User: The target is an Lrp/AsnC family transcriptional regulator from uncultured Tateyamaria sp.

Target sequence: MLDDVDRRILRHWQSDPSLAPTELAERARVSAGQLARRQAKMRAAGLVHGVQAMIDWAALGYAVEVSLRVTLDKTQGSAFDEFIDAARDVPEVIEIQTFLGRVDVRLSVIARDMAHYQHLYRSRILTLPHISDIEALMHVARIKSDEALPL

Starting binder: GDEETKKFIEELIKELNGDKPLLEFIDYKDGHPLFFYKPKNLEEFDEIVEMIERVIKEVEEFEKENQ

Computed backbone of the complex, before any changes:
Amino acid sequence: MLDDVDRRILRHWQSDPSLAPTELAERARVSAGQLARRQAKMRAAGLVHGVQAMIDWAALGYAVEVSLRVTLDKTQGSAFDEFIDAARDVPEVIEIQTFLGRVDVRLSVIARDMAHYQHLYRSRILTLPHISDIEALMHVARIKSDEALPL
Amino acid sequence: GDEETKKFIEELIKELNGDKPLLEFIDYKDGHPLFFYKPKNLEEFDEIVEMIERVIKEVEEFEKENQ
């Protein structure tokens, strides 16, 4: 369970993940020791997965960004783990998000252009194990996200 | 502006889809369209890719003519 102190820590941490521990502690109005303990608890609970740089993929030549919602066929108990392991081997998959129930997985995929994406889809995405269904949201690369968690 | 381009894309996709809802246009912001699709098979996926490529080309031509 998140308390008010945890939420305050997360708001400041999300806004600037590069803050030194002492700076984050100061902004969140906690001691450094309290901060470290609470962060460790949040990580252990799976509430924080890590820190990710915001990259302008379009500026690096990746004109196509696709969010894939993959539904898995889980008749085998190992389906989720096998899919995740295989998806991690695809360099153009830059983010993997999982949902409760471990039935749906969201992949963030980048490609240089539509021809590259078409090749990726055929050769690397459709070959991932246990796919039952795929939806796609093809969008402009995000420039920036300032969305805080609904704390 | 973006609103004129949005209207152009909406009409183009309606024409390209015909009776089949292959490709959905969601939004157009800062020169970048946002699409949604759910391909049933590889043939349908290839058709969707062709539609998206055509939309991109037509939007570029539309914006050149309106500068």
């Amino acid at each position: 369970m998140l308390d008010d102190v945890d939420r305050r820590i997360l708001r400041h941490w999300q806004s600037d993940p590069s803050l030194a521990p002492t700076e984050l502690a100061e902004r969140a109005r906690v001691s450094a020791g309290q901060l470290a303990r609470r962060q460790a608890k949040m990580r252990a609970a799976g509430l924080v997965h890590g820190v990710q740089a915001m990259i302008d993929w379009a500026a690096l030549g990746y004109a196509v960004e696709v969010s894939l919602r993959v539904t898995l066929d889980k008749t085998q108990g190992s389906a989720f783990d096998e899919f995740i392991d295989a998806a991690r081997d695809v360099p153009e998959v830059i983010e993997i998000q999982t949902f409760l129930g471990r039935v749906d997985v969201r992949l963030s995929v980048i490609a240089r252009d539509m021809a590259h994406y078409q090749h990726l889809y055929r050769s690397r995405i459709l070959t991932l194990p246990h796919i039952s269904d795929i939806e796609a949201l093809m969008h402009v690369a995000r420039i920036k996200s300032d969305e805080a968690l609904p704390l | 502006g973006d609103e004129e381009t949005k209207k152009f894309i909406e009409e183009l996709i309606k024409e390209l889809n015909g009776d089949k809802p292959l490709l959905e246009f969601i939004d157009y912001k800062d020169g970048h369209p946002l699409f949604f699709y759910k391909p049933k098979n590889l043939e349908e996926f290839d058709e969707i890719v062709e539609m998206i490529e055509r939309v991109i080309k037509e939007v570029e031509e539309f914006e050149k003519e309106n500068q």

Advisor: All structures and binding effects discussed here are computed, not measured.

User: The first step makes K29I and D46W in the binder. Lys29, in the first strand, has no steady target contact; Asp46, in the second helix, hydrogen-bonds to target Gln118 and forms a salt bridge with Arg122. Which binds more strongly, variant or starting design?

Advisor: The starting design, by a wide predicted margin, so it remains the baseline. The variant cannot be placed reliably on the target. Tryptophan may be too bulky for this polar spot, but either substitution could be responsible.

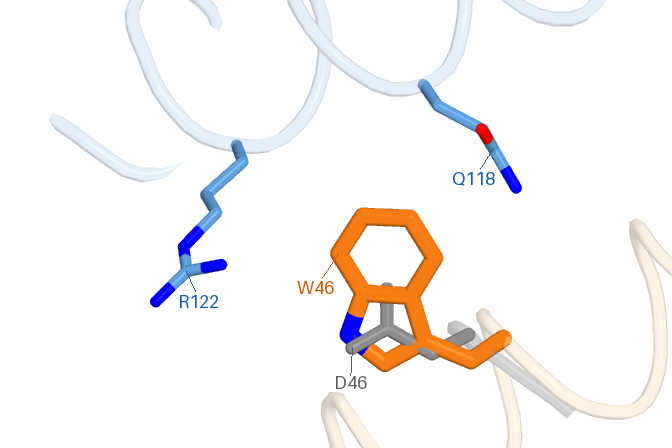
D46W beside target Gln118 and Arg122, with the old side chain gray, the new one orange and target residues blue. In every panel, a dashed line is a polar contact in that particular model; the text follows the consensus of the predictions, so the two can differ.

User: Next come F36Y and E53M. Phe36, in the second strand, lies against target Glu135, Ala136 and Leu137; Glu53, in the second helix, touches Met114. What is the expected outcome?

Advisor: Probably improved binding, and this becomes the baseline. Tyr36 hydrogen-bonds to target Glu135, while Met53 touches both Met114 and Ala115. An added polar link and an oilier helix face could each help; their effects are not separated here.

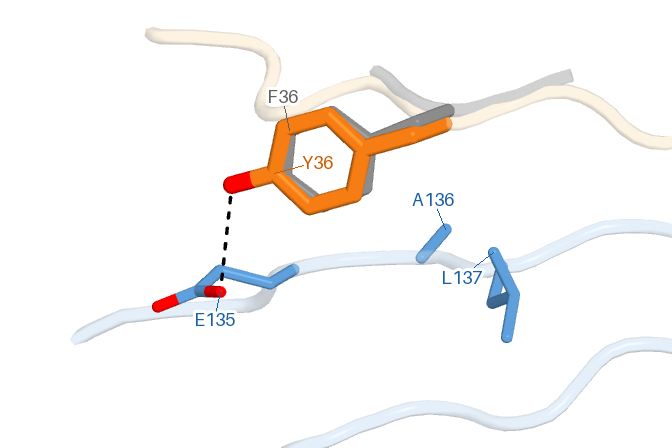
F36Y with target Glu135, Ala136 and Leu137.

User: Would F45M make the binder better? Phe45, in the second helix, nestles against target Tyr117, Gln118 and Tyr121.

Advisor: Probably not; predicted binding is worse. Met45 still reaches both tyrosines but not Gln118. Binder Leu42 also loses target Arg122, and Asp46 its hydrogen bond to Gln118. A flexible chain likely fills this aromatic site less well than a flat ring.

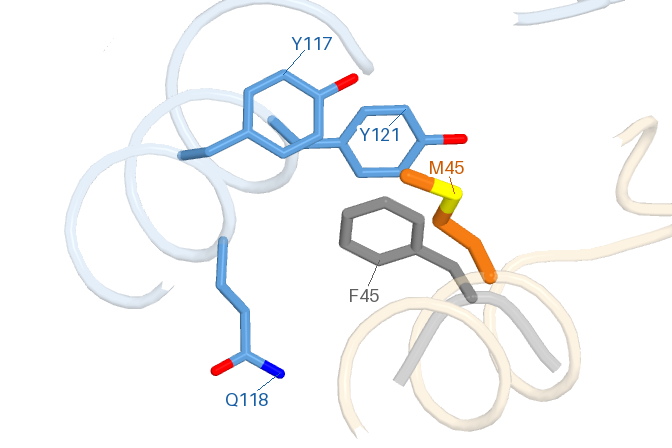
F45M with target Tyr117, Gln118 and Tyr121.

User: Rank L34F with F45L against the baseline. Leu34, in the second strand, touches target Leu137 and His139, and Phe45 sits against the two tyrosines and Gln118.

Advisor: The baseline is predicted to bind far more strongly. No dependable pose emerges for the variant. Losing the ring at 45 is a plausible cause, given the methionine result, though a larger residue at 34 may contribute.

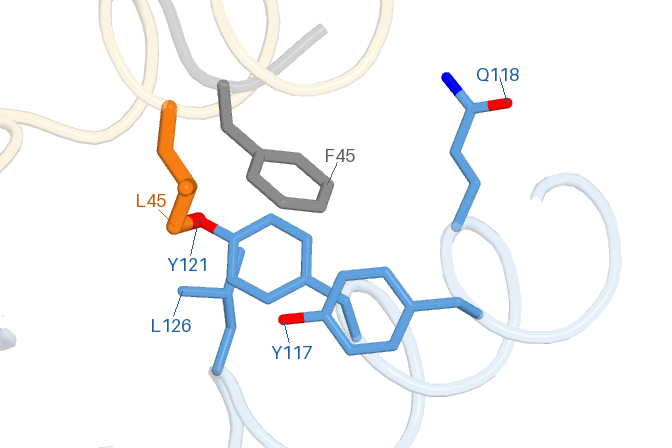
F45L with target Tyr117, Gln118, Tyr121 and Leu126.

User: What should we expect from F35M? Phe35, in the second strand, pairs its backbone with target Met138 and rests its ring on Val140.

Advisor: Probably diminished binding. Met35 keeps the backbone bond, and binder Tyr37 gains a hydrogen bond to target Tyr117, but both residue 35 and Pro33 lose Val140. Strand pairing seems to need a broad hydrophobic side chain alongside it.

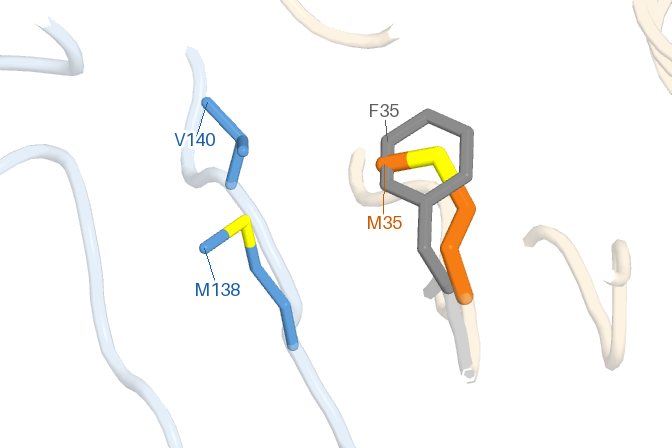
F35M with target Met138 and Val140.

User: Would K38L with P39I help? Both lie in the loop after the second strand. Lys38 forms a salt bridge with target Asp133 and touches Glu135; Pro39 only grazes Tyr121 and Ile134.

Advisor: Probably not; it looks worse in the prediction. Ile39 settles against target Tyr121 and Ile134, making a backbone hydrogen bond with the latter. Leu38 keeps Glu135 but loses the salt bridge. That lost charge, or the loss of proline's stiffness, may outweigh the added contacts.

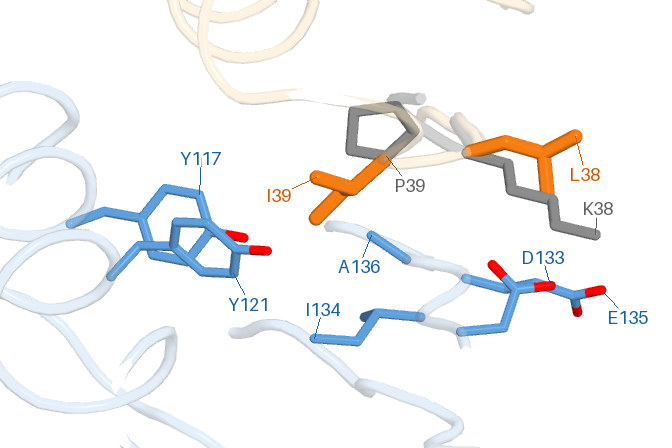
P39I and K38L with target Tyr117, Tyr121, Asp133, Ile134, Glu135 and Ala136.

User: How does F35H rank against the baseline, where Phe35 pairs with target Met138 and covers Val140?

Advisor: The baseline is far stronger in the prediction. His35 retains the backbone bond, but it and binder Pro33 both lose target Val140. A ring alone is evidently not enough: histidine is probably too small and polar for this patch.

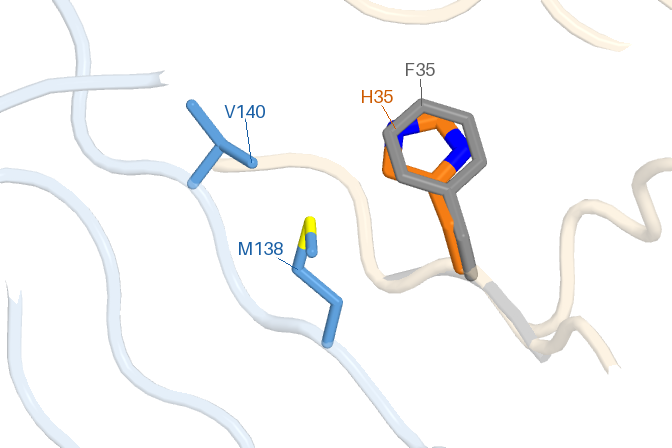
F35H with target Met138 and Val140.

User: What is the expected outcome of F35L with F45S? These replace the binder's ring on target Val140 and its ring against Tyr117, Gln118 and Tyr121.

Advisor: Probably much weaker binding. Leu35 keeps only the backbone bond to target Met138, and Ser45 scarcely reaches Tyr121, although binder Leu42 picks up Leu126. Both hydrophobic sites are likely underfilled, and the blame cannot be divided.

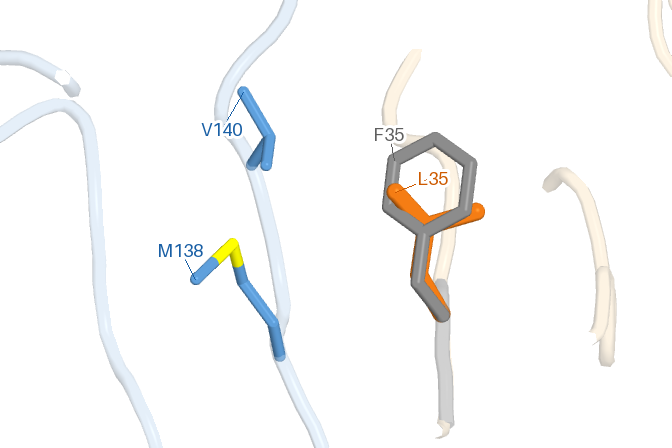
F35L with target Met138 and Val140.

User: Would I52T with I56L improve things? Both are in the second helix, Ile52 against target Met114 and Met138, and Ile56 against Val140.

Advisor: Probably, yes; predicted binding improves, making this the baseline. Thr52 and Leu56 keep the same partners. Elsewhere, binder Lys29 gains a hydrogen bond involving backbone with target His139, and His32 gains His139 and Val140, while Pro33 loses Val140. The reshaped helix face may let the strands seat better, but neither substitution can take sole credit.

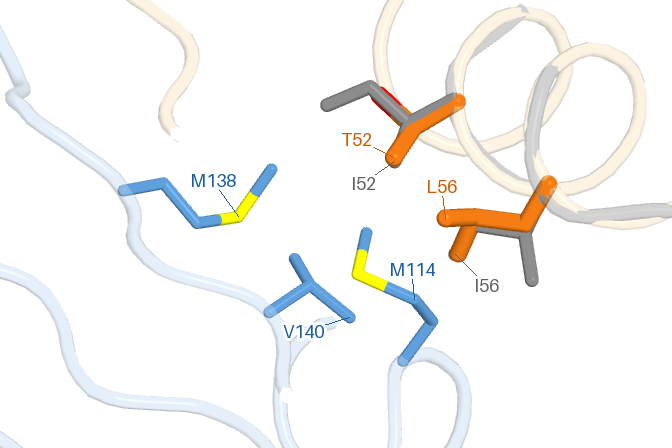
I52T and I56L with target Met114, Met138 and Val140.

User: Rank D46Q with E63D against the baseline. Asp46 bonds to target Gln118 and Arg122; Glu63, late in the second helix, forms a salt bridge with Arg142.

Advisor: They look equivalent in the prediction, so the baseline stays. Asp63 preserves its salt bridge, while Gln46 only brushes Gln118 and Arg122. Binder Lys29 and His32 also loosen their hold on target His139. The bonds made by Asp46 therefore seem dispensable.

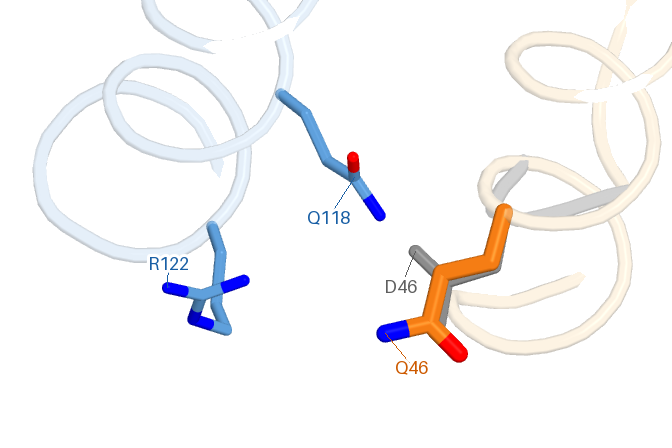
D46Q with target Gln118 and Arg122.

User: What is expected of H32E with K38R? His32, in the second strand, touches target His139, Val140 and Ala141 and hydrogen-bonds to the Arg142 backbone. Lys38 pairs with Asp133 and touches Glu135.

Advisor: Probably unchanged binding, and neither is kept. Glu32 touches only target Ala141, and binder Lys29 loses its bond to His139. Arg38 maintains the salt bridge and lies along Asp133 and Glu135. Either positive residue appears to suit that acidic patch, and position 32 seems tolerant, unless the effects cancel.

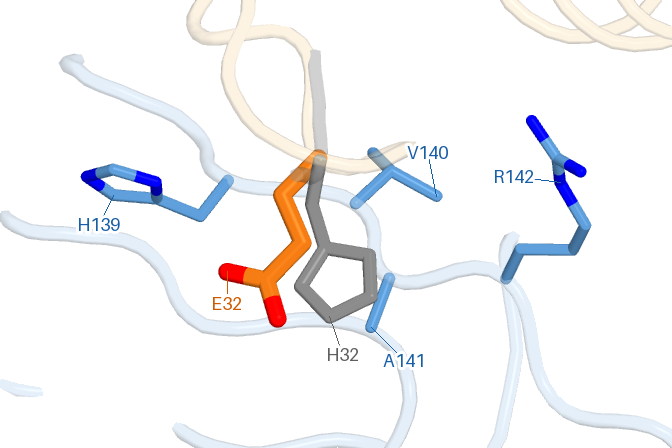
H32E with target His139, Val140, Ala141 and Arg142.

User: Would F45Y with L56I be better? Phe45 contacts target Tyr117, Gln118 and Tyr121, and Leu56 contacts Val140.

Advisor: Probably not; it is predicted to be far worse. Tyr45 hydrogen-bonds to target Tyr117 and touches Tyr121 and Leu126, but leaves Gln118. Ile56 adds Met114, while binder Lys29 and His32 lose contacts with the target strand. The hydroxyl may force the helix to shift, though undoing the earlier change at 56 could also cost something.

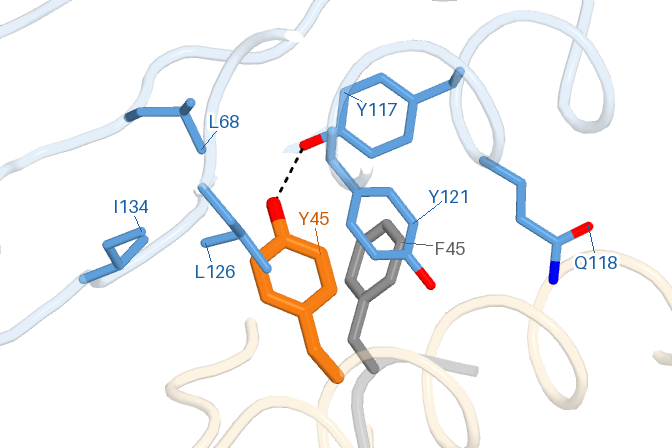
F45Y with target Leu68, Tyr117, Gln118, Tyr121, Leu126 and Ile134.

User: Rank P33Y against the baseline. Pro33, in the second strand, makes a backbone hydrogen bond with target Val140 and touches Arg142.

Advisor: The variant is predicted to be stronger and becomes the baseline. Tyr33 keeps the backbone bond and lays its side chain on Val140. Binder Gly31 now pairs with the target Arg142 backbone and His32 hydrogen-bonds to His139, although Lys29 loses its bond and His32 leaves Val140 and Ala141. Proline lacks a backbone NH and suits strands poorly, so replacing it likely helps the pairing extend.

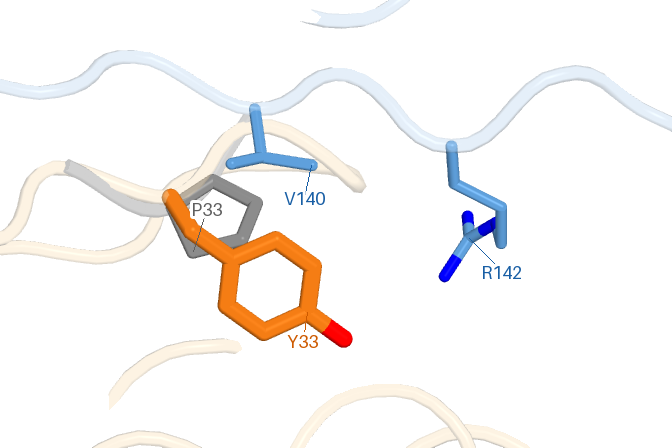
P33Y with target Val140 and Arg142.

User: What is the expected outcome of F35Y with L42V? Phe35 pairs with target Met138 and rests on it and Val140. Leu42, early in the second helix, touches Arg122.

Advisor: Probably unchanged binding, so the baseline holds. Tyr35 keeps the backbone bond and Val140. Val42 touches target Arg122 and Leu126, while binder Thr52 loses Met114. Unlike methionine, histidine or leucine, tyrosine preserves the six-membered ring at 35, which may explain the tolerance.

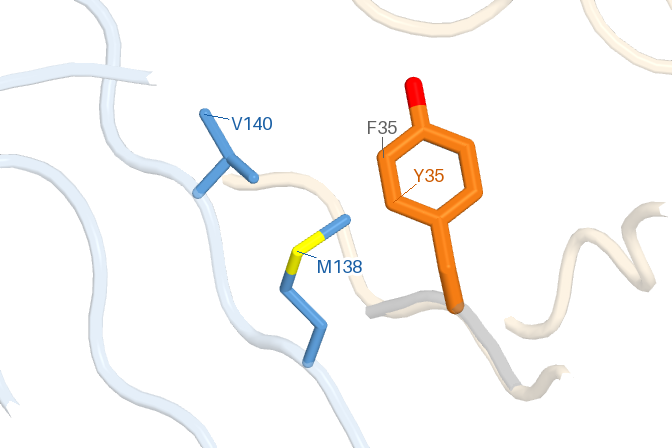
F35Y with target Met138 and Val140.

User: Would Y33F with Y36F help? Tyr33 pairs with and covers target Val140; Tyr36 touches and hydrogen-bonds to Glu135.

Advisor: Probably not; predicted binding looks unchanged, and the tyrosines stay. Phe33 makes the same contacts, while Phe36 loses the hydrogen bond but lies against target Glu135 and Ala136. Neither hydroxyl seems essential.

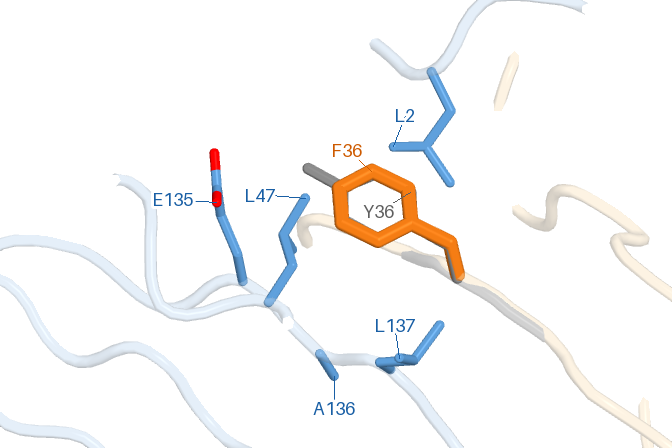
Y36F with target Leu2, Leu47, Glu135, Ala136 and Leu137, the old binder overlaid on the new pose.

User: Which binds more strongly, the baseline or M53V? Met53 touches target Met114 and Ala115.

Advisor: Neither, by prediction, so Met53 stays. Val53 retains target Met114 and gives up Ala115. A nonpolar contact with Met114 appears sufficient. Since the Tyr36 hydroxyl also seems optional, removing Glu53 may have mattered in the second step, though no variant isolates that.

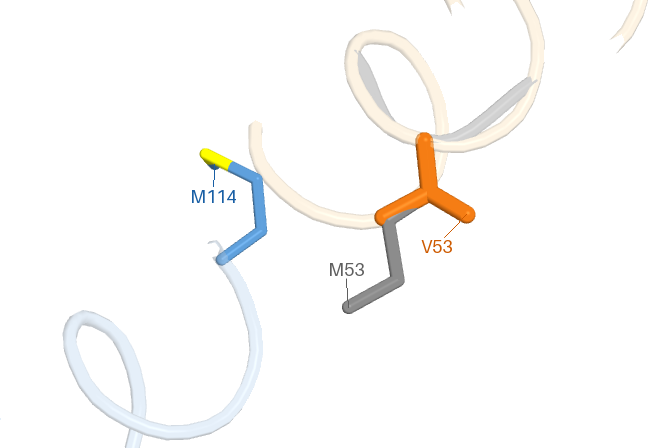
M53V with target Met114, the old binder overlaid on the new pose.

User: What should we expect from F45R, replacing the ring against target Tyr117, Gln118 and Tyr121?

Advisor: Probably greatly diminished binding, so it is dropped. Arg45 keeps only Tyr121 and brings its positive charge near target Arg122. Binder Met53 also loses Ala115, while His32 regains Ala141. Poor filling and charge repulsion likely add up.

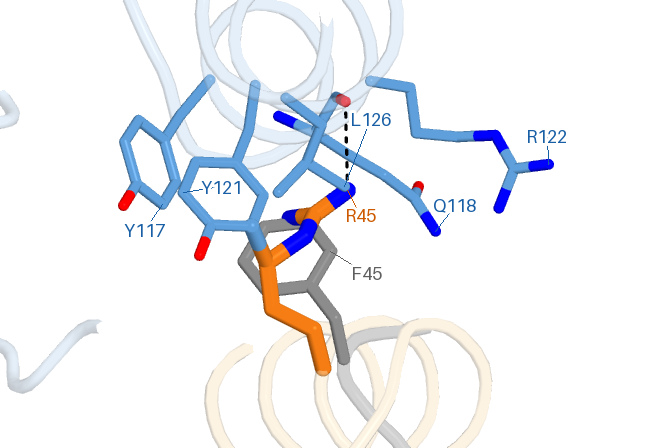
F45R with target Tyr117, Gln118, Tyr121, Arg122 and Leu126.

User: Which design is best overall?

Advisor: The one carrying P33Y, F36Y, I52T, E53M and I56L. It is predicted to bind far better than the start, with a confidently modelled interface.

Final binder: GDEETKKFIEELIKELNGDKPLLEFIDYKDGHYLFYYKPKNLEEFDEIVEMTMRVLKEVEEFEKENQ

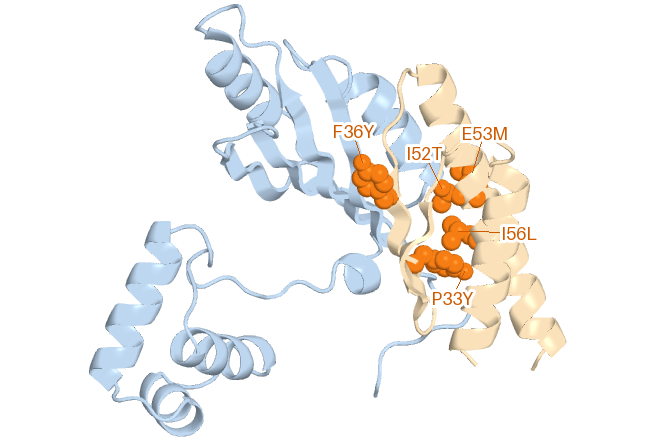
The final complex, with the target pale blue, the binder pale orange and side chains that differ from the start as orange spheres.

User: What does this target want from a binder?

Advisor: The predictions favor a strand paired along the target's own, with binder residues 31, 33, 35 and 37 bonding to the backbones of Arg142, Val140, Met138 and Ala136. They favor an aromatic residue over proline at 33, and phenylalanine or tyrosine at 35 to cover Val140. Either ring serves at 36, and lysine or arginine at 38 meets target Asp133.

On the binder's helix, they favor phenylalanine at 45, against target Tyr117, Gln118 and Tyr121; every variant replacing it fares worse. Thr52, Leu56 and a nonpolar residue at 53 suit the patch formed by target Met114, Met138 and Val140. Positions 32, 42, 46 and 63 appear to allow some change.

The predictions argue against methionine or histidine at 35 and positive charge at 45. Less certainly, since these come paired with other substitutions, they discourage leucine at 35, bulk at 34 or 46, and an uncharged residue at 38.